The binder covers a mostly helical, partly nonpolar surface near the C-terminal end of the target, a succinate dehydrogenase sequence from Alphaproteobacteria that may represent just one domain. The binder is a nanobody, and residues are numbered sequentially along each chain, not by an antibody scheme. All structures and outcomes here come from computation, not experiment.

Target sequence: MPVSRTKSLLAIATLALSGCVAGESMMQETTRSLARTAVNGAANHYLPGVNVSPYTDCVINNAQTGELMQLAQYASAGANGATQAWPVVRTIASRPEATQCLIQSLSATDLLKVGGASL

Starting binder: QVQLQESGGGLVQAGGSLRLSCAASGRTSSIIPMGWFRQAPGKEREFVAAIRWSDGSTNYADSVKGRFTISRDNAKNTVYLQMNSLKPEDTAVYYCAALAKSGPTRGEGYWGQGTQVTVSS

This is the structural model for those sequences.
Amino acid sequence: MPVSRTKSLLAIATLALSGCVAGESMMQETTRSLARTAVNGAANHYLPGVNVSPYTDCVINNAQTGELMQLAQYASAGANGATQAWPVVRTIASRPEATQCLIQSLSATDLLKVGGASL
Amino acid sequence: QVQLQESGGGLVQAGGSLRLSCAASGRTSSIIPMGWFRQAPGKEREFVAAIRWSDGSTNYADSVKGRFTISRDNAKNTVYLQMNSLKPEDTAVYYCAALAKSGPTRGEGYWGQGTQVTVSS
């Protein structure tokens, strides 16, 4: 009677548990990654020449869960996605915590470009 | 609100120097950075230099590094652009710009009227 099949069943169970934990982490990372893509797209479109990475970090780190989900939905729409994402991005960026983040993280150049003097 | 007034533009020979001034008035306590942009005929407005009000840190466009220096006078709410080793390609209208905090929802950008700099060969 093959005893090796019993060891294989234990190995499968172990992989299944690891897969569930990895699945949750990938779901959270996928949502944040898509939201980040949407914010980068919107910022590149509406704030050309700005270093978008620190801008995007400030927006994502101050977004509500529902806003991250909204932004993730826009990530695949190209230029249409940027237009749809921009009002959500502006709402988040206008929050005191996000504004403070931007002031601390952006260069004087990028702050001039981001503010009402955006070109 | 903030008002910006440039001065110091003019005609200068290549290799020469000019100093531009931008005086800010109004609600100047809310200013975060100030800086300079320029626009040559037929070209897009481009960044030149900026200074952060809080700590005096500066940024420059690559085309002006080593030749232009931005500085500030806190007592006069004024920034300066010292332009040395001027080239014909520096010919442009120079605009002063500022970002001021306006409540939690917006920053407000302000521009001066511009001052012409012409560099002849």

The starting design is the first running best.

## Trial 1: Arg52Val

The predicted effect of Arg52Val on binding is unfavorable. In CDR2, Arg52 hydrogen-bonds to the backbone of target Ile103 and Leu106. Valine is short and has no side-chain donor, which may explain why the variant cannot be placed reliably on the target.

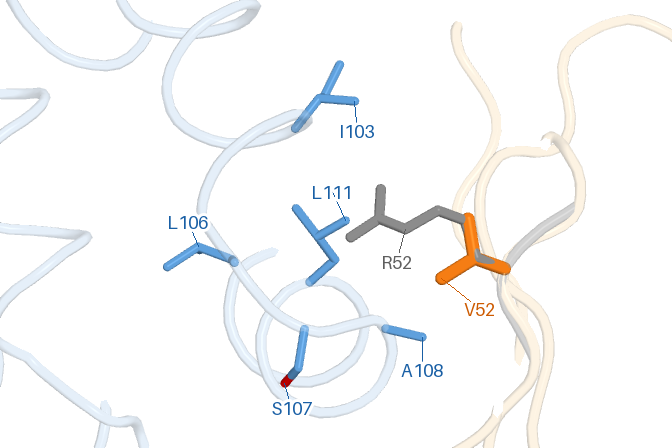
Arg52Val laid onto the earlier pose near target Ile103 and Leu106, with the old side chain gray, the new one orange and target residues blue. The close-ups each come from a single predicted structure, whose polar contacts are dashed; the discussion ignores those that don't recur across predictions.

## Trial 2: Ile32Leu + Gly109Val

With Ile32Leu + Gly109Val, the target is predicted to find the binder a looser partner. Ile32 in CDR1 rests against target Ile103, while Gly109 in CDR3 has no consistent contact. Both replacements are nonpolar, yet the pose becomes uncertain, and either could be responsible.

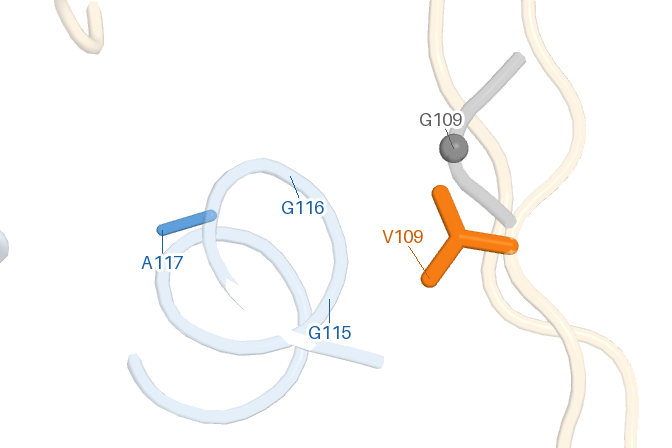
Gly109Val with target Gly115, Gly116 and Ala117.

## Trial 3: Pro33Val + Gly35Ala + Ala50Leu

One would expect Pro33Val + Gly35Ala + Ala50Leu to bind more weakly than the running best. In CDR1, Pro33 sits against target Ala108, Leu111 and Leu112, and Gly35 grazes Leu112. Ala50 in CDR2 meets target Ala108. No dependable pose emerges, perhaps because the added bulk crowds a close fit.

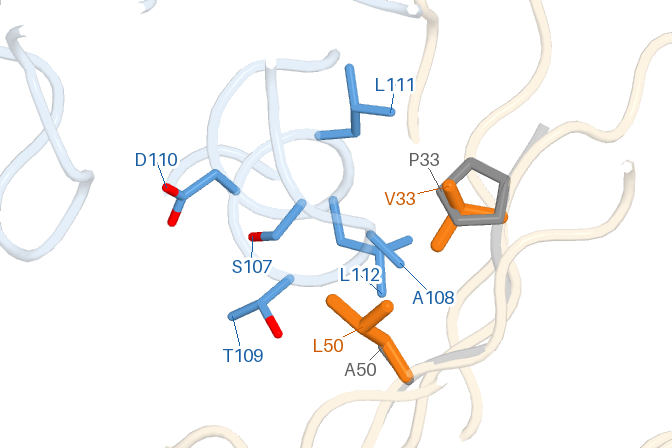
Pro33Val and Ala50Leu laid onto the earlier pose near target Ala108, Leu111 and Leu112.

## Trial 4: Asn59Gln

With Asn59Gln, the modelled grip is about the same. Asn59 in CDR2 hydrogen-bonds to the backbone of target Ala108. The longer glutamine keeps that bond, adds bonds to the backbone and side chain of target Thr109, and touches target Ser107. These extra contacts bring no evident gain, and Asn59 stays.

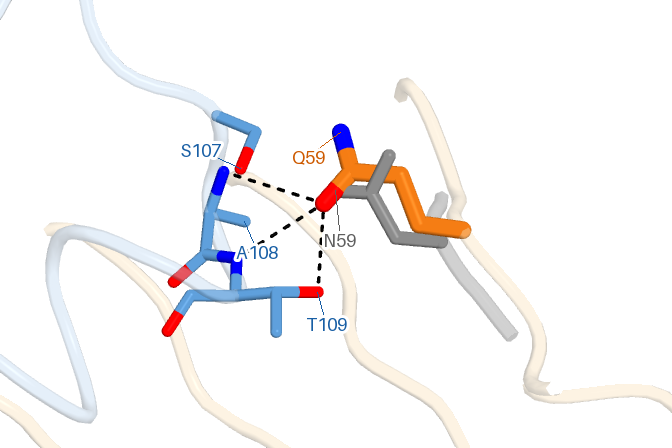
Asn59Gln with target Ser107, Ala108 and Thr109.

## Trial 5: Ser57Ala + Lys101Leu + Gly107Leu

Judged against the running best, Ser57Ala + Lys101Leu + Gly107Leu has a firmer predicted hold. None of the original residues has a consistent contact, nor does the new Ala57 in CDR2. In CDR3, Leu107 now lies against target Thr99 and Ile103, and Leu101 brushes target Thr99. Binder Asn59 also gains a hydrogen bond to the backbone of target Thr109.

Covering nonpolar helix surface with leucine is a plausible source of the gain, though no substitution is tested alone. All three are carried forward.

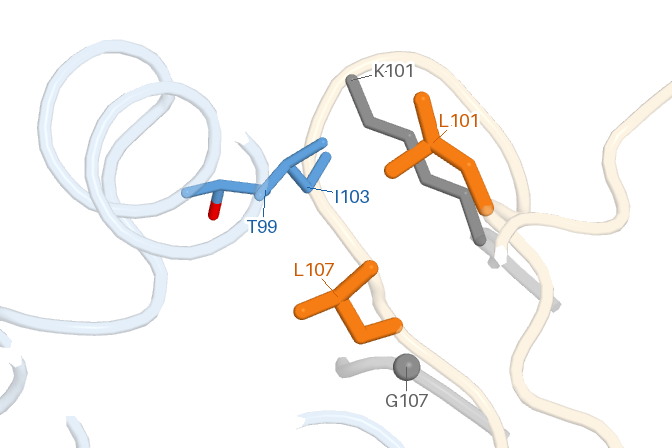
Gly107Leu and Lys101Leu with target Thr99 and Ile103.

## Trial 6: Arg52Tyr + Thr105Ser

The computed call on Arg52Tyr + Thr105Ser is strongly unfavorable. Thr105 in CDR3 contacts target Pro96, and its backbone hydrogen-bonds to target Thr99. The variant has no trustworthy pose. Losing the arginine is the likelier cause, given trial 1: a rigid phenol is a poor substitute for a guanidinium that bridges backbone groups.

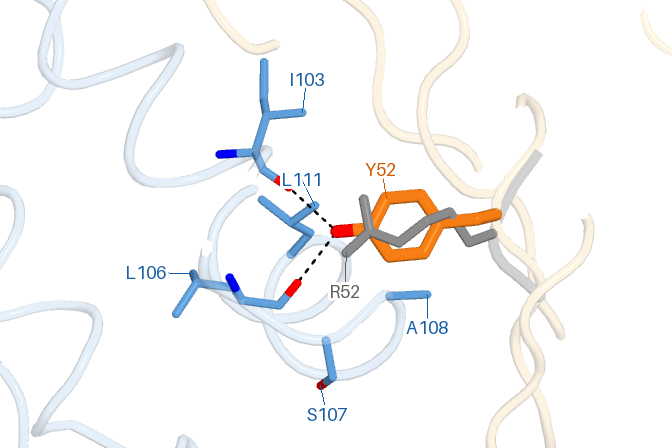
Arg52Tyr with target Ile103, Leu106 and Ala108.

## Trial 7: Ile32Ser

If Ile32Ser is introduced, the target is expected to find the binder a far looser partner. A small polar side chain replaces the one covering target Ile103, and the placement becomes unreliable. This suggests that the nonpolar contact helps seat CDR1.

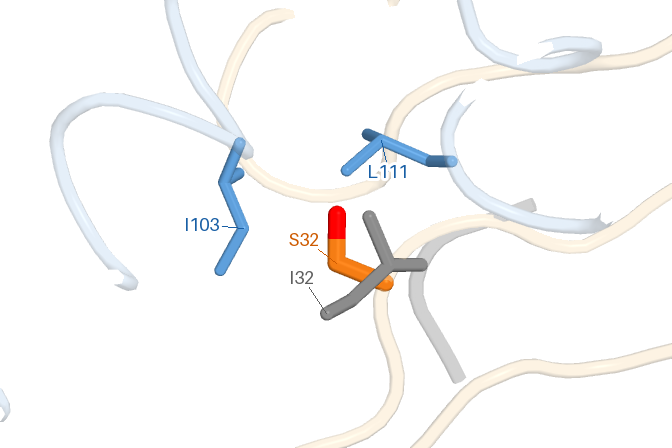
Ile32Ser with target Ile103 and Leu111.

## Trial 8: Asp55Ser

One would expect the Asp55Ser variant to bind more tightly than the running best. Neither residue at this CDR2 position touches the target consistently, so contacts do not explain the gain. Removing a negative charge might act indirectly. Ser55 is kept.

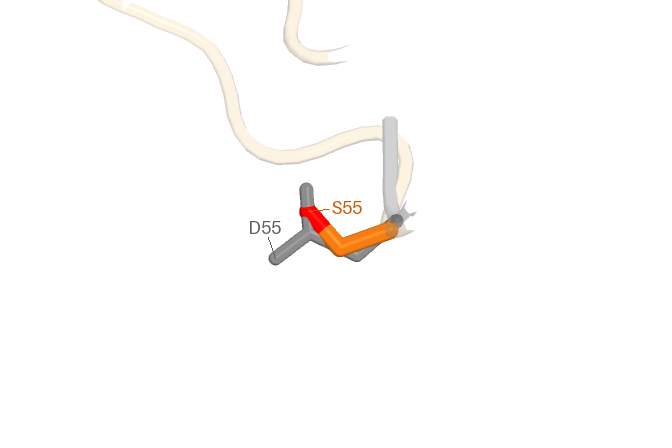
Asp55Ser, with no target residue near enough to be drawn.

## Trial 9: Pro33Glu

With Pro33Glu, the predicted grip is much worse. The proline ring fits against target Ala108, Leu111 and Leu112, whereas the variant finds no convincing pose. Burying a carboxylate among these nonpolar side chains is probably costly, and the loop also loses proline's rigidity.

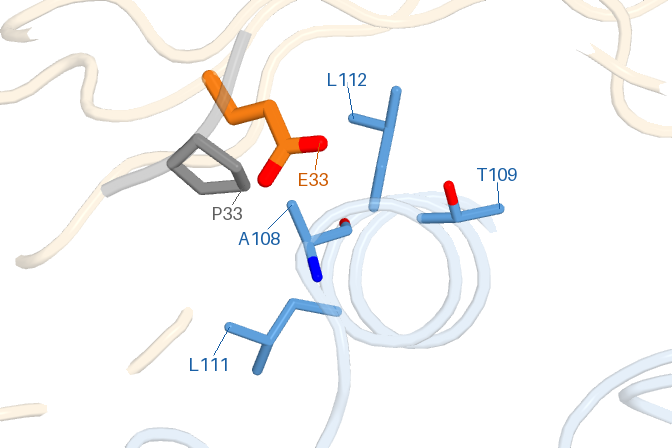
Pro33Glu with target Ala108, Leu111 and Leu112.

## Trial 10: Thr105Ser + Gly109Leu

The modelled hold of Thr105Ser + Gly109Leu is firmer than that of the running best. Like the threonine, Ser105 hydrogen-bonds to the backbone of target Ser94 and contacts target Arg95 and Pro96, although its backbone bond to target Thr99 is absent in this model. Leu109 settles against target Gly115, which the binder's glycine only grazed.

A helix glycine leaves room for a partner's side chain, so the leucine may supply the gain, but the two effects are not separated. Both substitutions are carried forward.

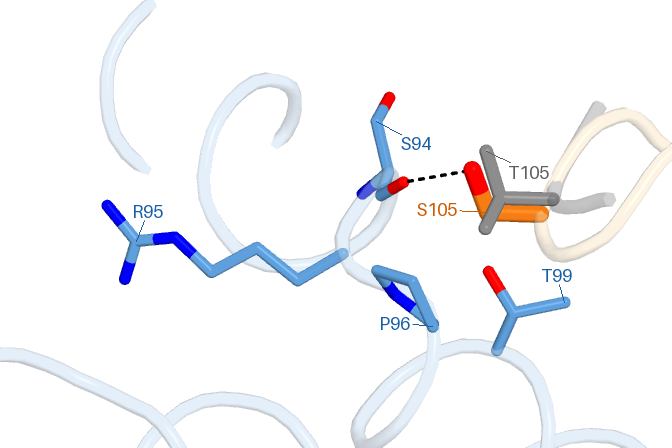
Thr105Ser with target Ser94, Arg95, Pro96 and Thr99.

## Trial 11: Trp53Ile + Pro104Arg

Trp53Ile + Pro104Arg is predicted to be favorable for binding. Position 53 in CDR2 has no consistent contact before or after. In CDR3, Pro104 only skims target Pro96 and Gln100, whereas Arg104 packs against Pro96, and binder Ser105 gains contact with target Thr99. Arginine's long side chain, or a more flexible backbone, may help the loop settle. The pair joins the running best.

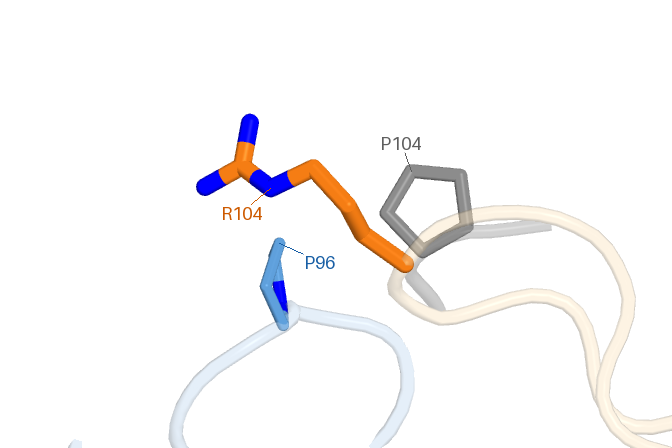
Pro104Arg with target Pro96.

## Trial 12: Gly35Pro + Arg104Tyr + Leu109Ala

With Gly35Pro + Arg104Tyr + Leu109Ala, the target is predicted to find a much looser partner. The substitutions replace residues touching target Leu112, Pro96 and Gly115, respectively, and leave the pose in doubt. Proline could distort the strand at position 35, and alanine offers less packing surface than leucine, but no single cause is established.

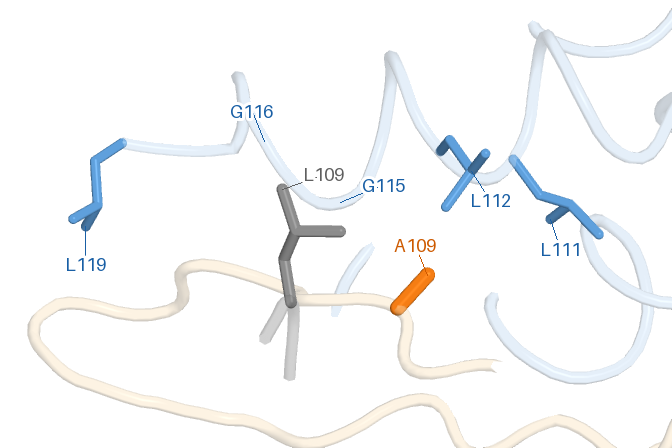
Leu109Ala with target Leu112, Gly115 and Gly116.

## Trial 13: Gly35Thr + Leu99Phe + Ser105Asp

One would expect Gly35Thr + Leu99Phe + Ser105Asp to bind far more weakly than the running best. Binder Gly35 and CDR3 Leu99 lie by target Leu112 and Leu111, where larger side chains may not fit. Aspartate adds a charge where Ser105 hydrogen-bonds to the backbone of target Ser94 and, through its own backbone, to target Thr99. Without a reliable pose, these explanations remain tentative.

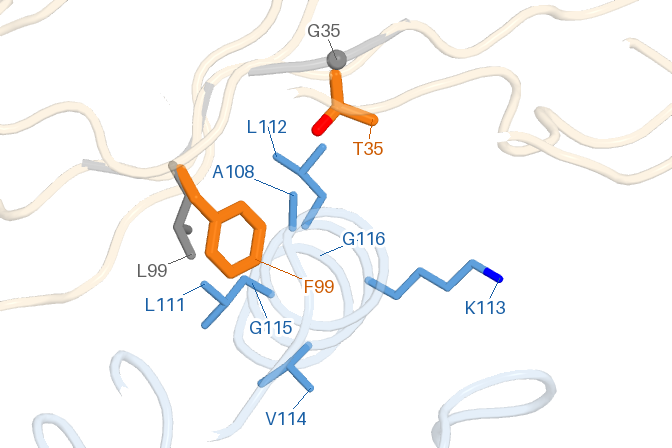
Leu99Phe and Gly35Thr laid onto the earlier pose near target Leu111 and Leu112.

## Trial 14: Leu99Ala

With Leu99Ala, the computed grip is worse. The leucine contacts target Leu111, while the alanine meets target Leu112. Binder Leu107 gains contact with target Leu111, and binder Leu109 with target Leu112 and Gly116. However, binder Ser105 and Leu107 both lose packing against target Thr99, and framework Phe47 loses target Lys113. The interface seems to shift around the vacated space without fully compensating.

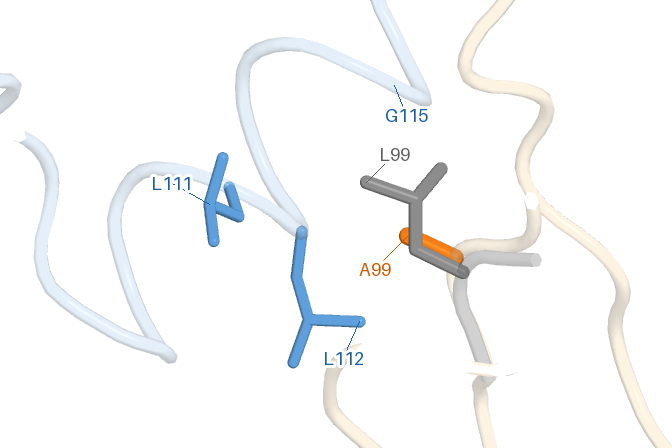
Leu99Ala with target Leu111, Leu112 and Gly115.

## Trial 15: Pro33Ala + Ser105Tyr

Judged against the running best, Pro33Ala + Ser105Tyr has a looser predicted hold. Ala33 merely brushes target Leu112, giving up most of proline's packing. Tyr105 retains the contacts with target Pro96 and Thr99 but not the hydrogen bond to target Ser94, and binder Arg104 loses target Pro96. Either set of losses could account for the result.

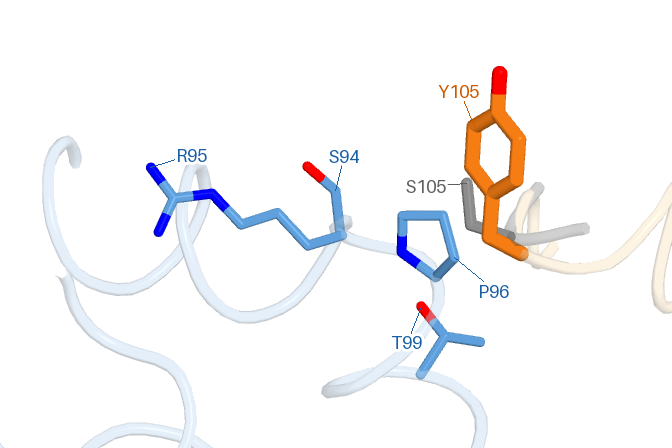
Ser105Tyr with target Ser94, Pro96 and Thr99.

## Trial 16: Arg52Gly

The predicted effect of Arg52Gly is strongly unfavorable. The hydrogen bonds to the backbone of target Ile103 and Leu106 vanish, leaving a faint touch on target Ala108. Binder Arg104 and Ser105 also lose their packing against target Pro96 and Thr99, respectively. Since glycine cannot crowd the site, the missing arginine itself appears to be the problem.

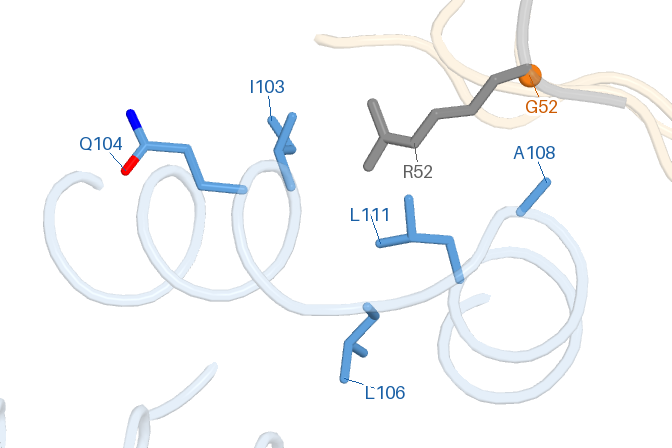
Arg52Gly with target Ile103, Leu106 and Ala108.

## Trial 17: Asn59Tyr

If Asn59Tyr is introduced, the target is expected to find an essentially unchanged partner. Tyrosine trades asparagine's hydrogen bonds with target Ala108 and Thr109 for packing against target Ser107 and Ala108. Together with trial 4, this suggests a tolerant position where either kind of contact serves. Asn59 stays.

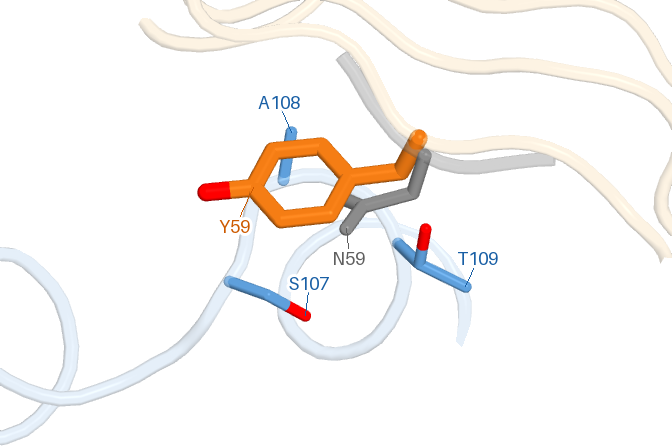
Asn59Tyr with target Ser107, Ala108 and Thr109.

## Trial 18: Ala50Lys + Ser105Asn

One would expect Ala50Lys + Ser105Asn to bind much more weakly than the running best. Lysine puts a long, charged side chain where a methyl group meets target Ala108, and asparagine may not reproduce serine's bond to target Ser94. The pose is uncertain, and either substitution could be the cause.

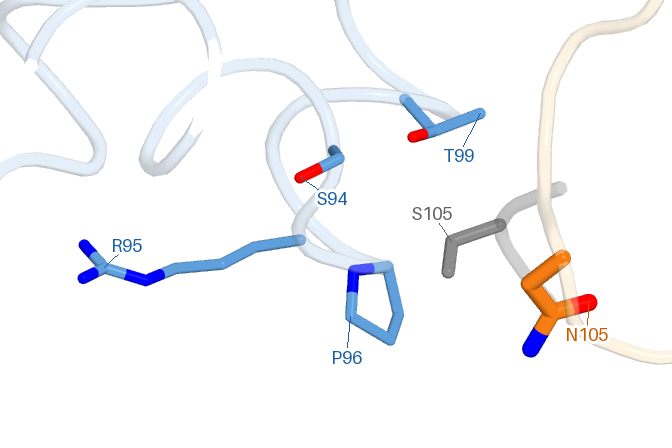
Ser105Asn laid onto the earlier pose near target Ser94, Pro96 and Thr99.

## Trial 19: Ala97Met + Ala98Trp + Leu109Ser

With Ala97Met + Ala98Trp + Leu109Ser, the modelled grip is far worse. Both alanines, at the base of CDR3, lightly touch target Leu112. Met97 packs against target Leu112 and Gly115, but Trp98 has no consistent contact and Ser109 only skims target Gly115. Lost leucine packing, or a loop disturbed by tryptophan, may outweigh what methionine adds.

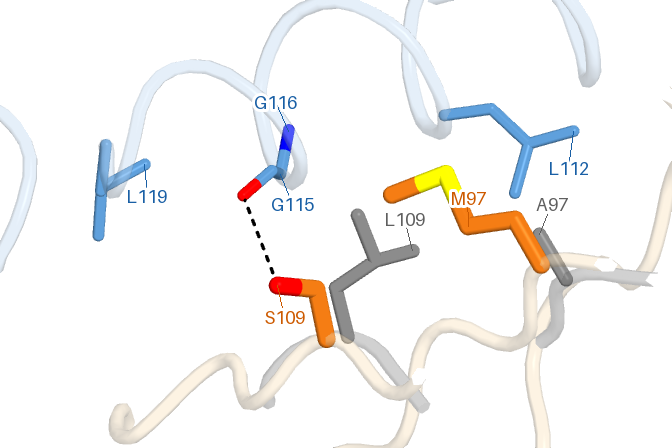
Leu109Ser and Ala97Met with target Leu112, Gly115 and Gly116.

## The best design

The best design overall comes from trial 11 and carries Trp53Ile + Asp55Ser + Ser57Ala + Lys101Leu + Pro104Arg + Thr105Ser + Gly107Leu + Gly109Leu. It is predicted to bind far better than the start, with a confidently modelled interface.

Final binder: QVQLQESGGGLVQAGGSLRLSCAASGRTSSIIPMGWFRQAPGKEREFVAAIRISSGATNYADSVKGRFTISRDNAKNTVYLQMNSLKPEDTAVYYCAALALSGRSRLELYWGQGTQVTVSS

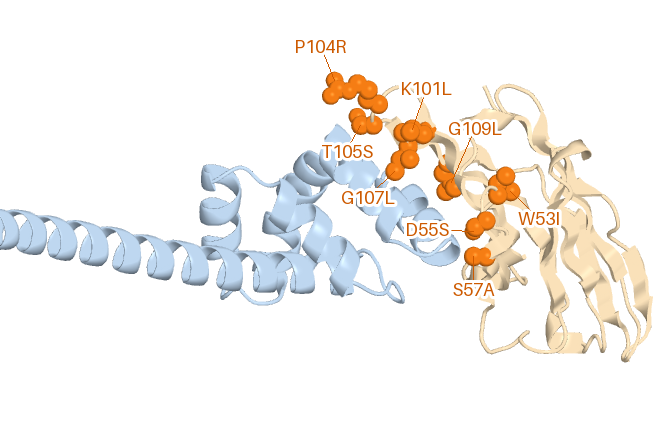
The final complex, with the target pale blue, the binder pale orange and side chains that differ from the start as orange spheres.

## What the target wants

The predictions favor a closely fitted nonpolar center with a polar anchor. On the binder, that means Arg52 bonding to the backbone of target Ile103 and Leu106, Ile32 against target Ile103, Pro33 against target Ala108, Leu111 and Leu112, and Leu99 against target Leu111. Each fares worse when replaced alone. Framework Phe37 and Phe47 also contact the target but are untested.

The predictions also favor extending CDR3 along the helices, although this evidence comes from combined substitutions. Binder Leu101 and Leu107 cover target Ile103, binder Leu109 covers target Gly115, and binder Arg104 meets target Pro96. A small hydroxyl side chain at binder position 105 reaches the backbone of target Ser94. Binder position 59 accepts asparagine, glutamine or tyrosine, and serine is preferred to aspartate at 55.

The changes to avoid are removing Arg52, putting serine at 32 or charge at 33, and shrinking Leu99. Enlarging Gly35 or Ala50 also looks risky, though it is tried only alongside other substitutions.